The starting design was a nanobody modelled against the Ras-associating domain of human Rap guanine nucleotide exchange factor 2.

Target: PDQVLRVFKADQQSRYIMISKDTTAKEVVIQAIREFAVTATPDQYSLCEVSVTPEGVIKQRRLPDQLSKLADRIQLSGRYYLKNNME

Starting nanobody: EVQLVESGGGLVKPGGSLRLSCAASGFTFSDHLTAWFRQAPGKEREFVSAITVGGYLHYADSVKGRFTISRDNAKNSLYLQMNSLRAEDTAVYYCAAVYDDGDDEYAPMGKFYWGQGTLVTVSS

Predicted starting complex, target first:
């Protein structure tokens, strides 16, 4: 785990989460819930990738729980959110 | 101004112990993810250990059970207790912190600020 991913909440607070090649989106959610001290179960949240295309279109993608190699997905522009599944 | 100053390095025999310290100024350690890295001659810098804002501890597999990271909020200091040292632990050890440079939406990966390093030599 030699990389850090910045994860935001809806209120734009953020925390850095240690990741490695094998770290899954679910593991990031679990760590982020702990870092933000959210009183909820991990099943209520997802890791959401938010980016902007060159045309200015906002794209949002809920990442599958088992997705790994998260650092390889990183683009120059984008954010990762801890997203409540009910929102 | 952010500054990180390591100390505690030196020469130690295999099986020995050392305690590294890192004093921070310009920010509060407990508000940041903080870490130790090391770089052996001819190798790339590698992760050793980290403590998160939430207090979670991370260790490289090569040091688990031998090294302990801790911090002292009153002294604004980060520590690395190194036990059962081996020749392969010989390296320059760097204190590091992830510094938040505002609302930079272009950098989803964090950037480390680095100290100058302290040399640890494990040799007979």
């Amino acid at each position: 785990p030699d990389q850090v991913l910045r994860v935001f909440k809806a209120d734009q607070q953020s925390r850095y989460i240690m990741i490695s090649k094998d770290t899954t989106a679910k593991e990031v959610v679990i760590q982020a819930i702990r870092e933000f001290a959210v009183t909820a179960t991990p099943d209520q949240y997802s890791l959401c990738e938010v980016s902007v295309t060159p045309e200015g279109v906002i794209k949002q993608r809920r990442l599958p729980d088992q997705l790994s190699k998260l650092a390889d997905r990183i683009q120059l522009s984008g954010r990762y959110y801890l997203k409540n599944n009910m929102e | 101004e952010v500054q990180l100053v390591e100390s505690g390095g030196g020469l130690v025999k295999p099986g020995g112990s050392l305690r590294l310290s890192c004093a921070a100024s310009g920010f509060t350690f407990s508000d940041h993810l903080t870490a130790w890295f090391r770089q052996a001659p001819g190798k790339e810098r590698e992760f050793v250990s980290a403590i998160t804002v939430g207090g979670y501890l991370h260790y490289a597999d090569s040091v688990k059970g031998r090294f302990t990271i801790s911090r002292d909020n009153a002294k604004n200091s980060l520590y690395l207790q190194m036990n059962s040292l081996r020749a392969e632990d010989t390296a320059v050890y760097y204190c590091a912190a992830v510094y938040d440079d505002g609302d930079d939406e272009y950098a989803p990966m964090g950037k480390f600020y680095w100290g100058q390093g302290t040399l640890v030599t494990v040799s007979s």

Numbering is sequential along each chain, not by an antibody scheme. The binder's CDR3 lay along a target strand, with backbone hydrogen bonds from P108 to target R6 and from G110 to target V4. Binder L33, in CDR1, covered target V4, Y16 and M18, while CDR2 reached the target helix carrying R34 and E35. All structures were predicted, and each binding outcome was computed from their interfaces, not measured.

The first candidate was Y56F/G102P/Y106G. Binder Y56 rested on target R34; in CDR3, G102 had no steady partner and Y106 grazed target L76. Predicted affinity increased, and this became the parent, the design on which further mutations were made. F56 lay against both target R34 and E35, while P102 and G106 contributed little contact. The altered loop flexibility may also have mattered, but no mutation could be credited alone.

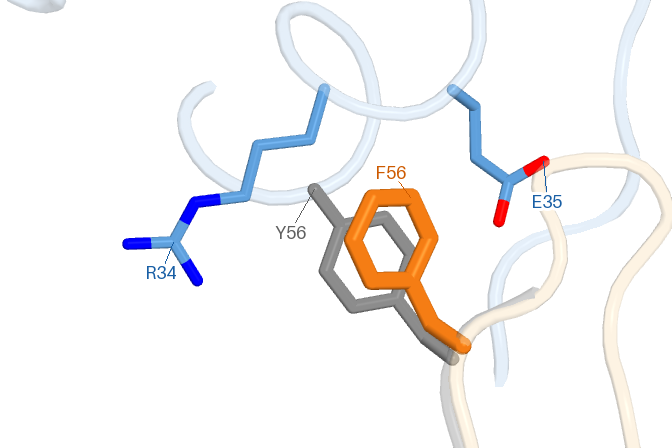
Y56F beside target R34 and E35, with the old side chain gray, the new one orange and target residues blue. Only one of the repeated predictions is pictured each time, with dashes for its possible hydrogen bonds; the text goes by what most predictions agree on, which may be fewer bonds.

A50I/M109W/G110R enlarged three residues: A50 on target M18, M109 among target Q3, V4, L5, A71 and I74, and G110, bonded to target V4. The candidate was predicted to bind far worse. It had no reliable pose, so crowding was only a possible explanation.

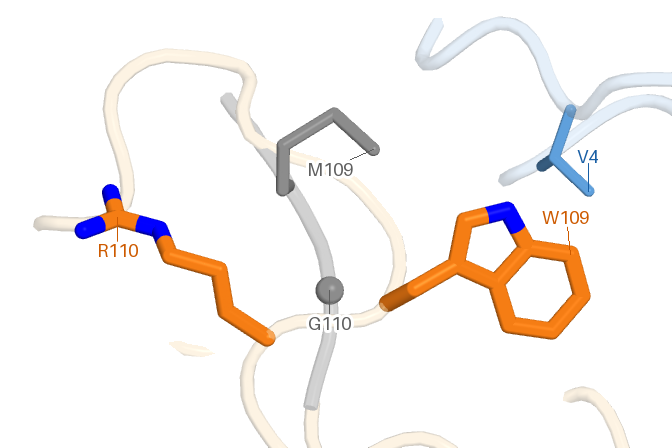
M109W and G110R near target V4, with the parent laid onto the new pose.

Next came V98Y/P108L/G110I. V98 had touched target V4 and Y16, and the other two made the backbone bonds to the target strand. Predicted affinity fell sharply. The binder shifted, I110 lay against target V4 and Y16, and both backbone bonds disappeared, suggesting that the added bulk displaced the loop.

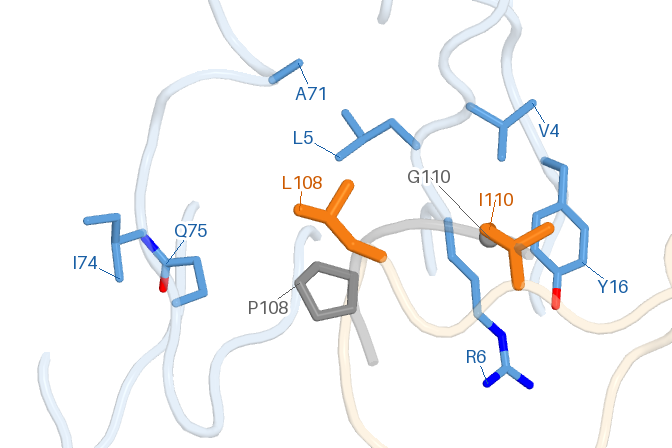
P108L and G110I with target V4, R6, Y16 and A71.

H58Y/D100P/G106Y changed a CDR2 histidine on target M18, a CDR3 aspartate that salt-bridged target R6 and hydrogen-bonded to target Y16, and a glycine skimming target R6, G78 and R79. Predicted binding stayed about level, and the parent was kept. Y58 bonded to target Q31 and R34, Y106 met target R79, and binder R45 paired with target D2. These gains may have offset the loss of the aspartate's bonds.

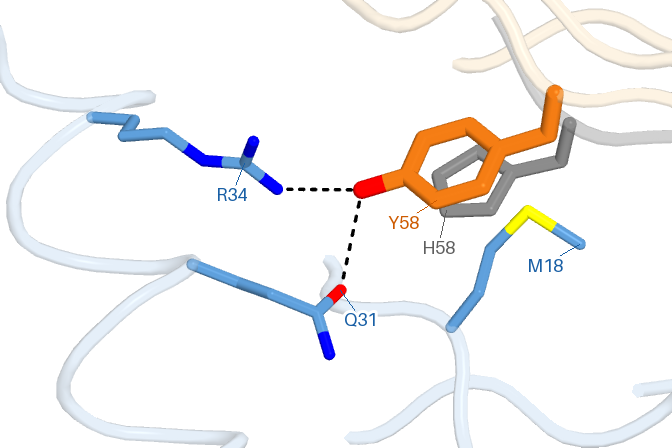
H58Y with target M18, Q31 and R34.

G54N added a side chain where the CDR2 backbone bonded to target E35. It was expected neither to help nor to hurt. N54 kept that bond and added others to the backbone of target R34 and E35, but binder T52, V53 and F56 lost packing, perhaps cancelling the benefit.

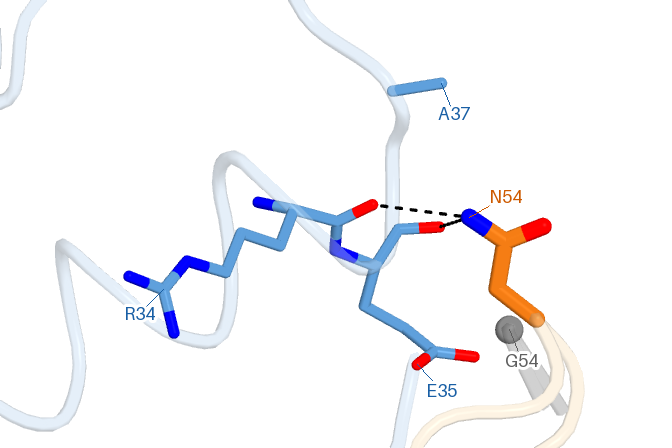
G54N with target R34, E35 and A37.

F56R put a positive charge in place of the ring lying on target R34 and E35. The result was expected to be a much weaker binder, and it could not be placed confidently. Arginine might pair with the glutamate, but lost ring packing and repulsion from target R34 plausibly counted for more.

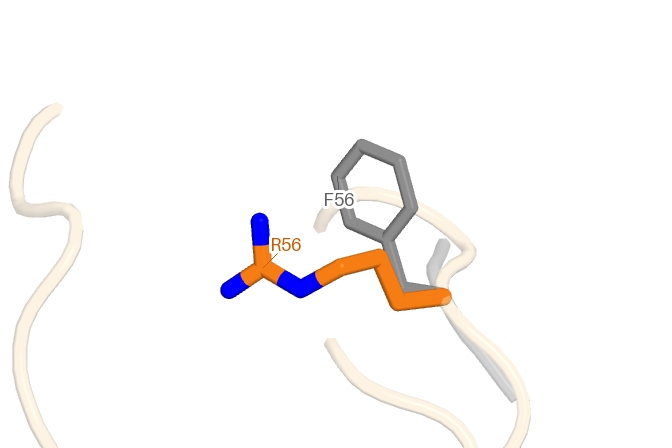
F56R, with the parent laid onto the new pose.

L33Y/D100W/G110L altered the leucine on target Y16 and M18, the aspartate paired with target R6, and the glycine at target V4. Together they were expected to hurt badly. No dependable pose emerged; three larger side chains may have been too much for this face.

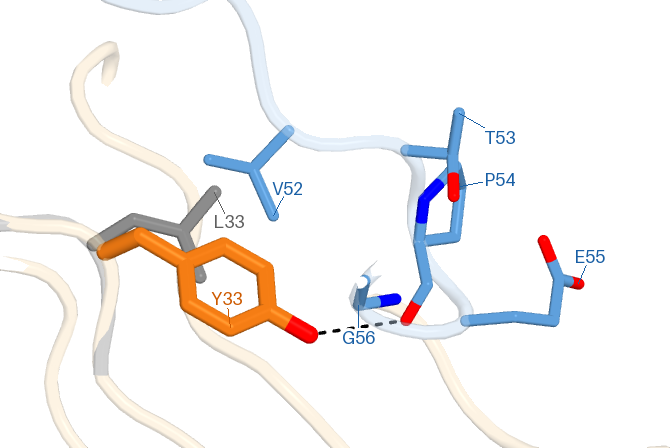
L33Y near target V52, T53, P54, E55 and G56, with the parent laid onto the new pose.

P108Q replaced the proline nestled against target I74, L76 and Y80. Predicted affinity hardly moved. Q108 retained the backbone bond to target R6 and the packing with target I74 and Y80, and bonded to the backbone of target G78. The proline ring itself therefore seemed dispensable.

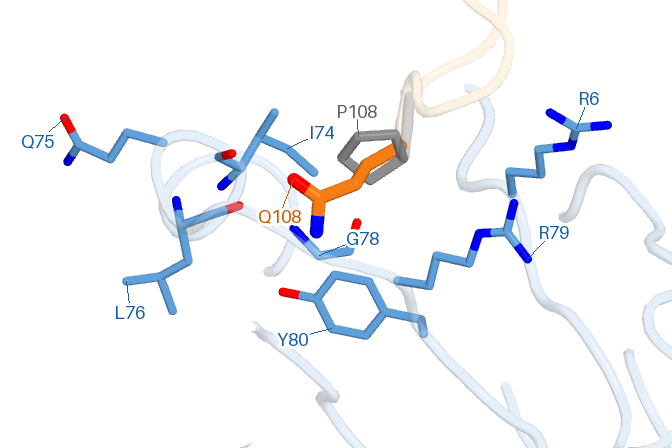
P108Q with target R6, I74, G78 and Y80.

In G54K/D100W/G110L, the residues replaced had bonded to target E35, R6 and V4, respectively. This candidate was predicted to bind much worse, and its pose was uncertain. It shared D100W/G110L with the L33Y candidate, which cast suspicion on that pair without separating its members.

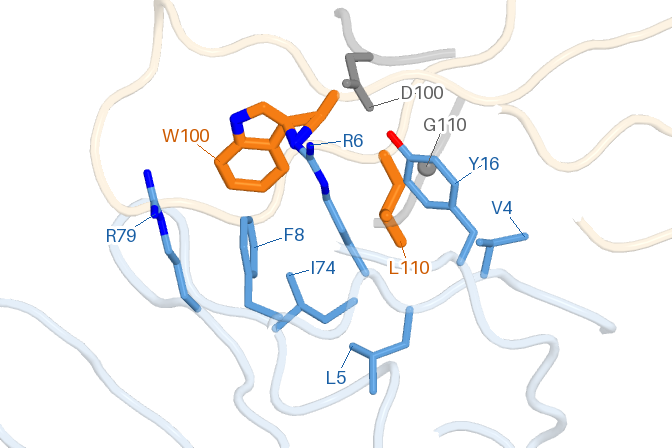
D100W and G110L with target V4, R6, F8 and Y16.

F112Y added a hydroxyl to a CDR3 ring that only brushed target D2 and V4. The candidate was predicted to bind better and became the parent. Y112 lightly touched the same residues and target M18. A more polar ring may suit the interface rim, but the contacts did not explain the gain.

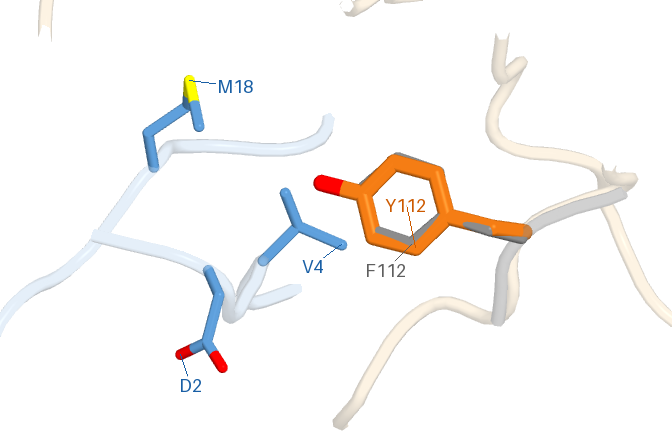
F112Y with target D2, V4 and M18.

A107S added a hydroxyl to a CDR3 alanine in slight contact with target R6. Predicted affinity decreased. Binder S107 and G106 formed backbone bonds with target L76 and S77, while framework F37 lost contact with target D2. The loop may have paid for its new bonds with a poorer fit elsewhere.

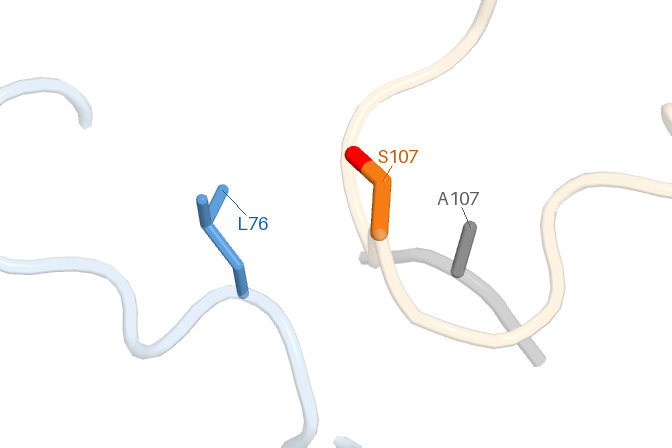
A107S beside target L76.

H58Y was then tried alone, at the histidine resting on target M18. It left predicted binding essentially unchanged and was not kept. Y58 held that contact and hydrogen-bonded to target Q31, a bond that may have done little more than replace one to water.

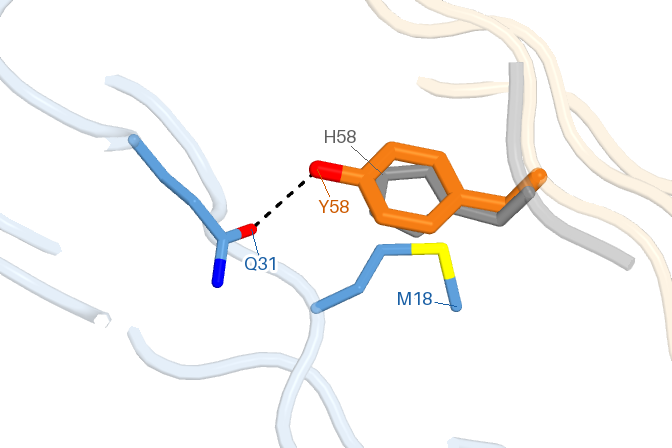
H58Y with target M18 and Q31.

P108Q/M109T/G110L rewrote the stretch bonded to target R6 and V4, including the methionine against target Q3, L5 and I74. The candidate was expected to bind about as well as the parent, which stayed. T109 had no steady contact, and L110 traded its backbone bond for packing against target V4 and Y16. New backbone bonds from binder V53, G54 and G106 may have compensated. A large residue at 110 was thus tolerable in some company.

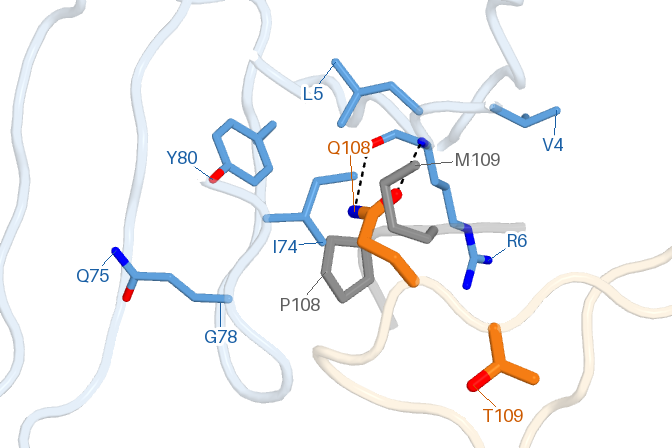
P108Q and M109T with target V4, L5, R6 and I74.

D100H/A107K/P108Y changed three neighbours of target R6: its salt-bridge partner, a glancing contact and its backbone partner. A large drop in predicted affinity followed. Y108 made extensive contacts along target R73 to Y80, H100 hydrogen-bonded to target R6, and K107 found no steady partner. Removing a negative charge and adding a positive one near that arginine may have outweighed the extra packing.

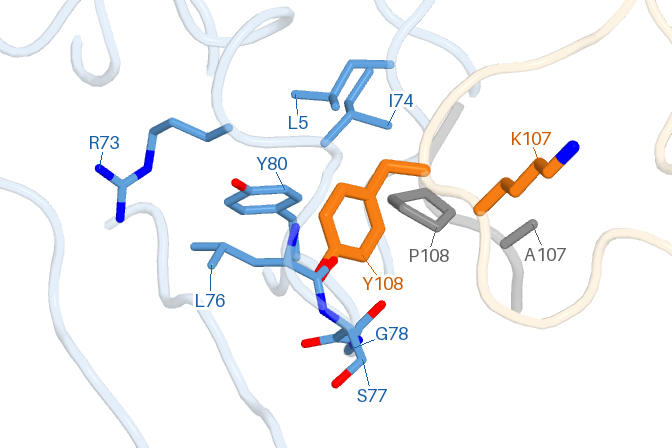
P108Y and A107K with target I74, L76, S77, G78 and Y80.

D100V/G110F placed hydrophobic side chains where the aspartate had bonded to target R6 and Y16 and the glycine to target V4. The pair was expected to hurt greatly, and gave no trustworthy pose. Lost charge pairing combined with crowding at the strand was a plausible cause.

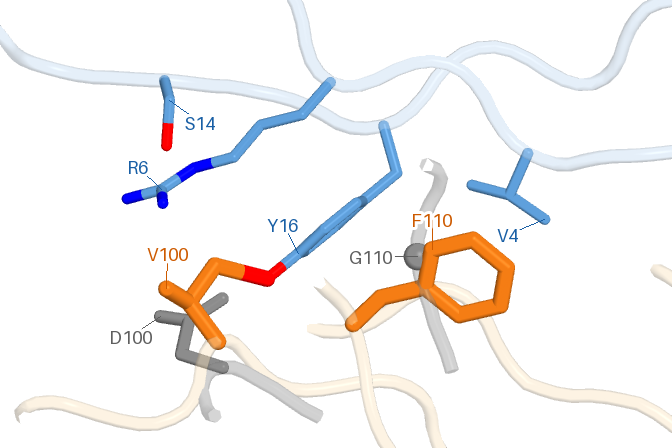
D100V and G110F with target V4, R6, S14 and Y16.

V53Y/Y112K replaced a CDR2 valine on target R15 and the tyrosine skirting target D2, V4 and M18. The candidate was predicted to be a far weaker binder. Y53 still met target R15 and K112 bonded to the backbone of target D2, but binder V98 and G110 both lost their hold on target V4. That loosening may explain the result.

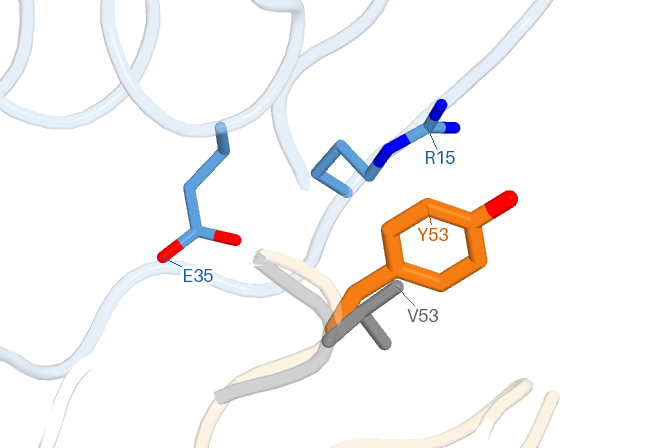
V53Y with target R15 and E35.

G106R/P108Q changed the glycine lightly touching target R6, F8, G78 and R79, and the proline on target I74, L76 and Y80. It was predicted to bind worse. R106 and Q108 bonded to the backbone of target S77 and G78, respectively. Since P108Q had been neutral on an earlier parent, R106 was the likelier cause, perhaps through repulsion from the target's arginines.

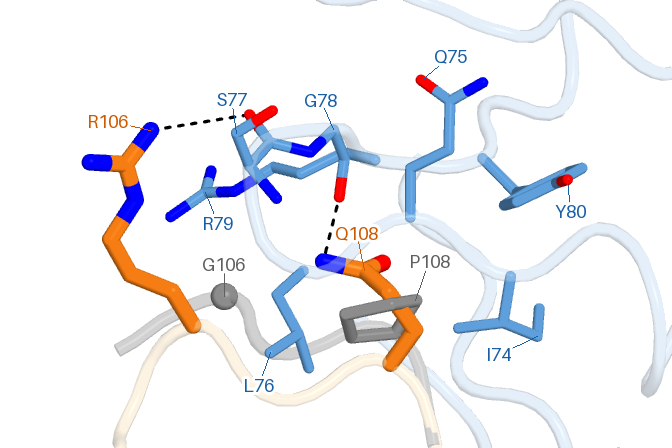
P108Q and G106R with target I74, S77, G78 and R79.

H58Y/M109W enlarged the histidine on target M18 and the methionine on target Q3, L5 and I74. Predicted affinity rose, making this the parent. Y58 again bonded to target Q31, while W109 kept the methionine's contacts and also reached target V4, I19 and A71. Because H58Y alone had been neutral, the gain probably came from tryptophan filling this largely hydrophobic pocket, a benefit unseen alongside A50I/G110R.

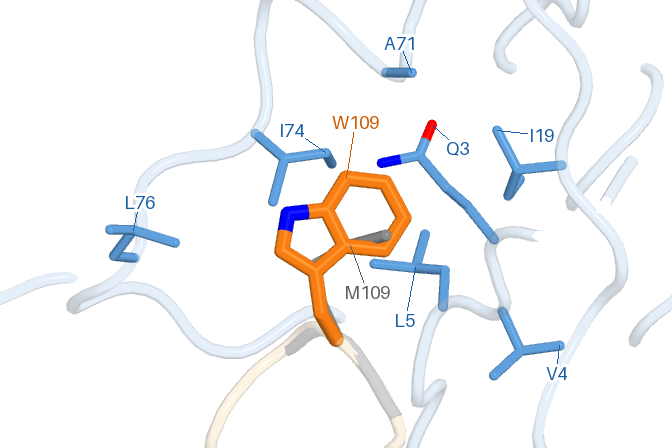
M109W with target Q3, V4, L5, I19, A71 and I74.

Y58S removed the ring that lay on target M18 and bonded to target Q31. Predicted affinity was much the same, and the parent was retained. S58 still touched target M18, although the hydrogen bond was gone and binder L33 lost contact with that methionine. Position 58 apparently needed neither the ring nor the bond.

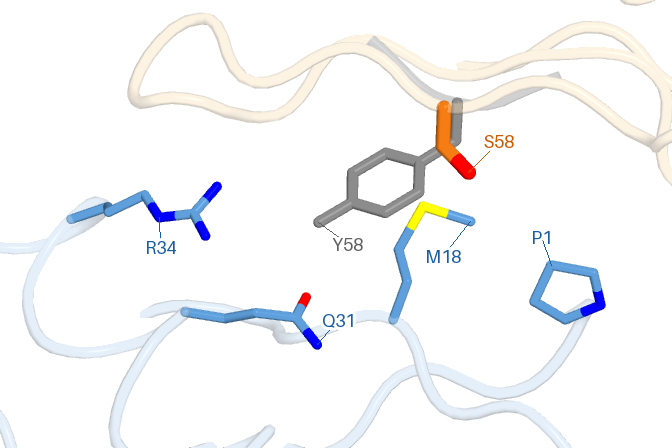
Y58S with target P1, M18, Q31 and R34.

The best design overall carried Y56F/H58Y/G102P/Y106G/M109W/F112Y. It was predicted to bind far better than the start, with a confidently modelled interface.

Final nanobody: EVQLVESGGGLVKPGGSLRLSCAASGFTFSDHLTAWFRQAPGKEREFVSAITVGGFLYYADSVKGRFTISRDNAKNSLYLQMNSLRAEDTAVYYCAAVYDDPDDEGAPWGKYYWGQGTLVTVSS

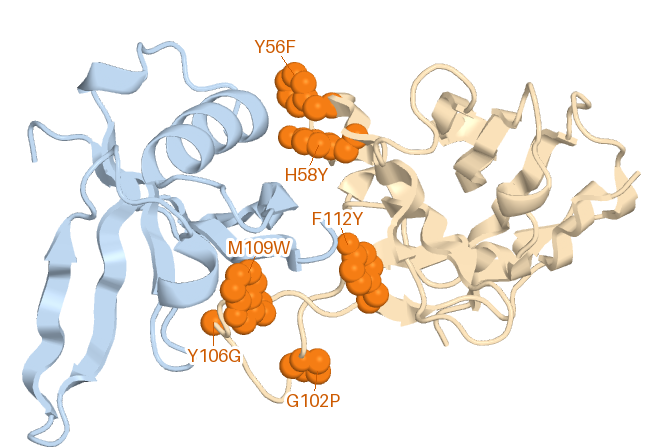
The final complex, with the target pale blue, the binder pale orange and side chains that differ from the start as orange spheres.

The predictions favored a CDR3 whose backbone paired with target R6 and V4 through binder positions 108 and 110, with tryptophan at 109 reaching target L5, I19, A71 and I74. Proline or glutamine served at 108. Glycine was safest at 110 and aspartate at 100, opposite target R6, although each was replaced without predicted loss in one combination. Binder L33, F47, A50 and V98 supplied hydrophobic cover for target V4, Y16 and M18. Phenylalanine at 56 suited the target helix, tyrosine was preferred at 112, and position 58 was permissive.

The predictions argued against arginine at binder position 56, serine at 107, and most combinations that added bulk at 110. Every candidate that introduced lysine or arginine into CDR3 also fared worse, though none isolated that change. Extra hydrogen bonds alone were a poor guide to better predicted binding.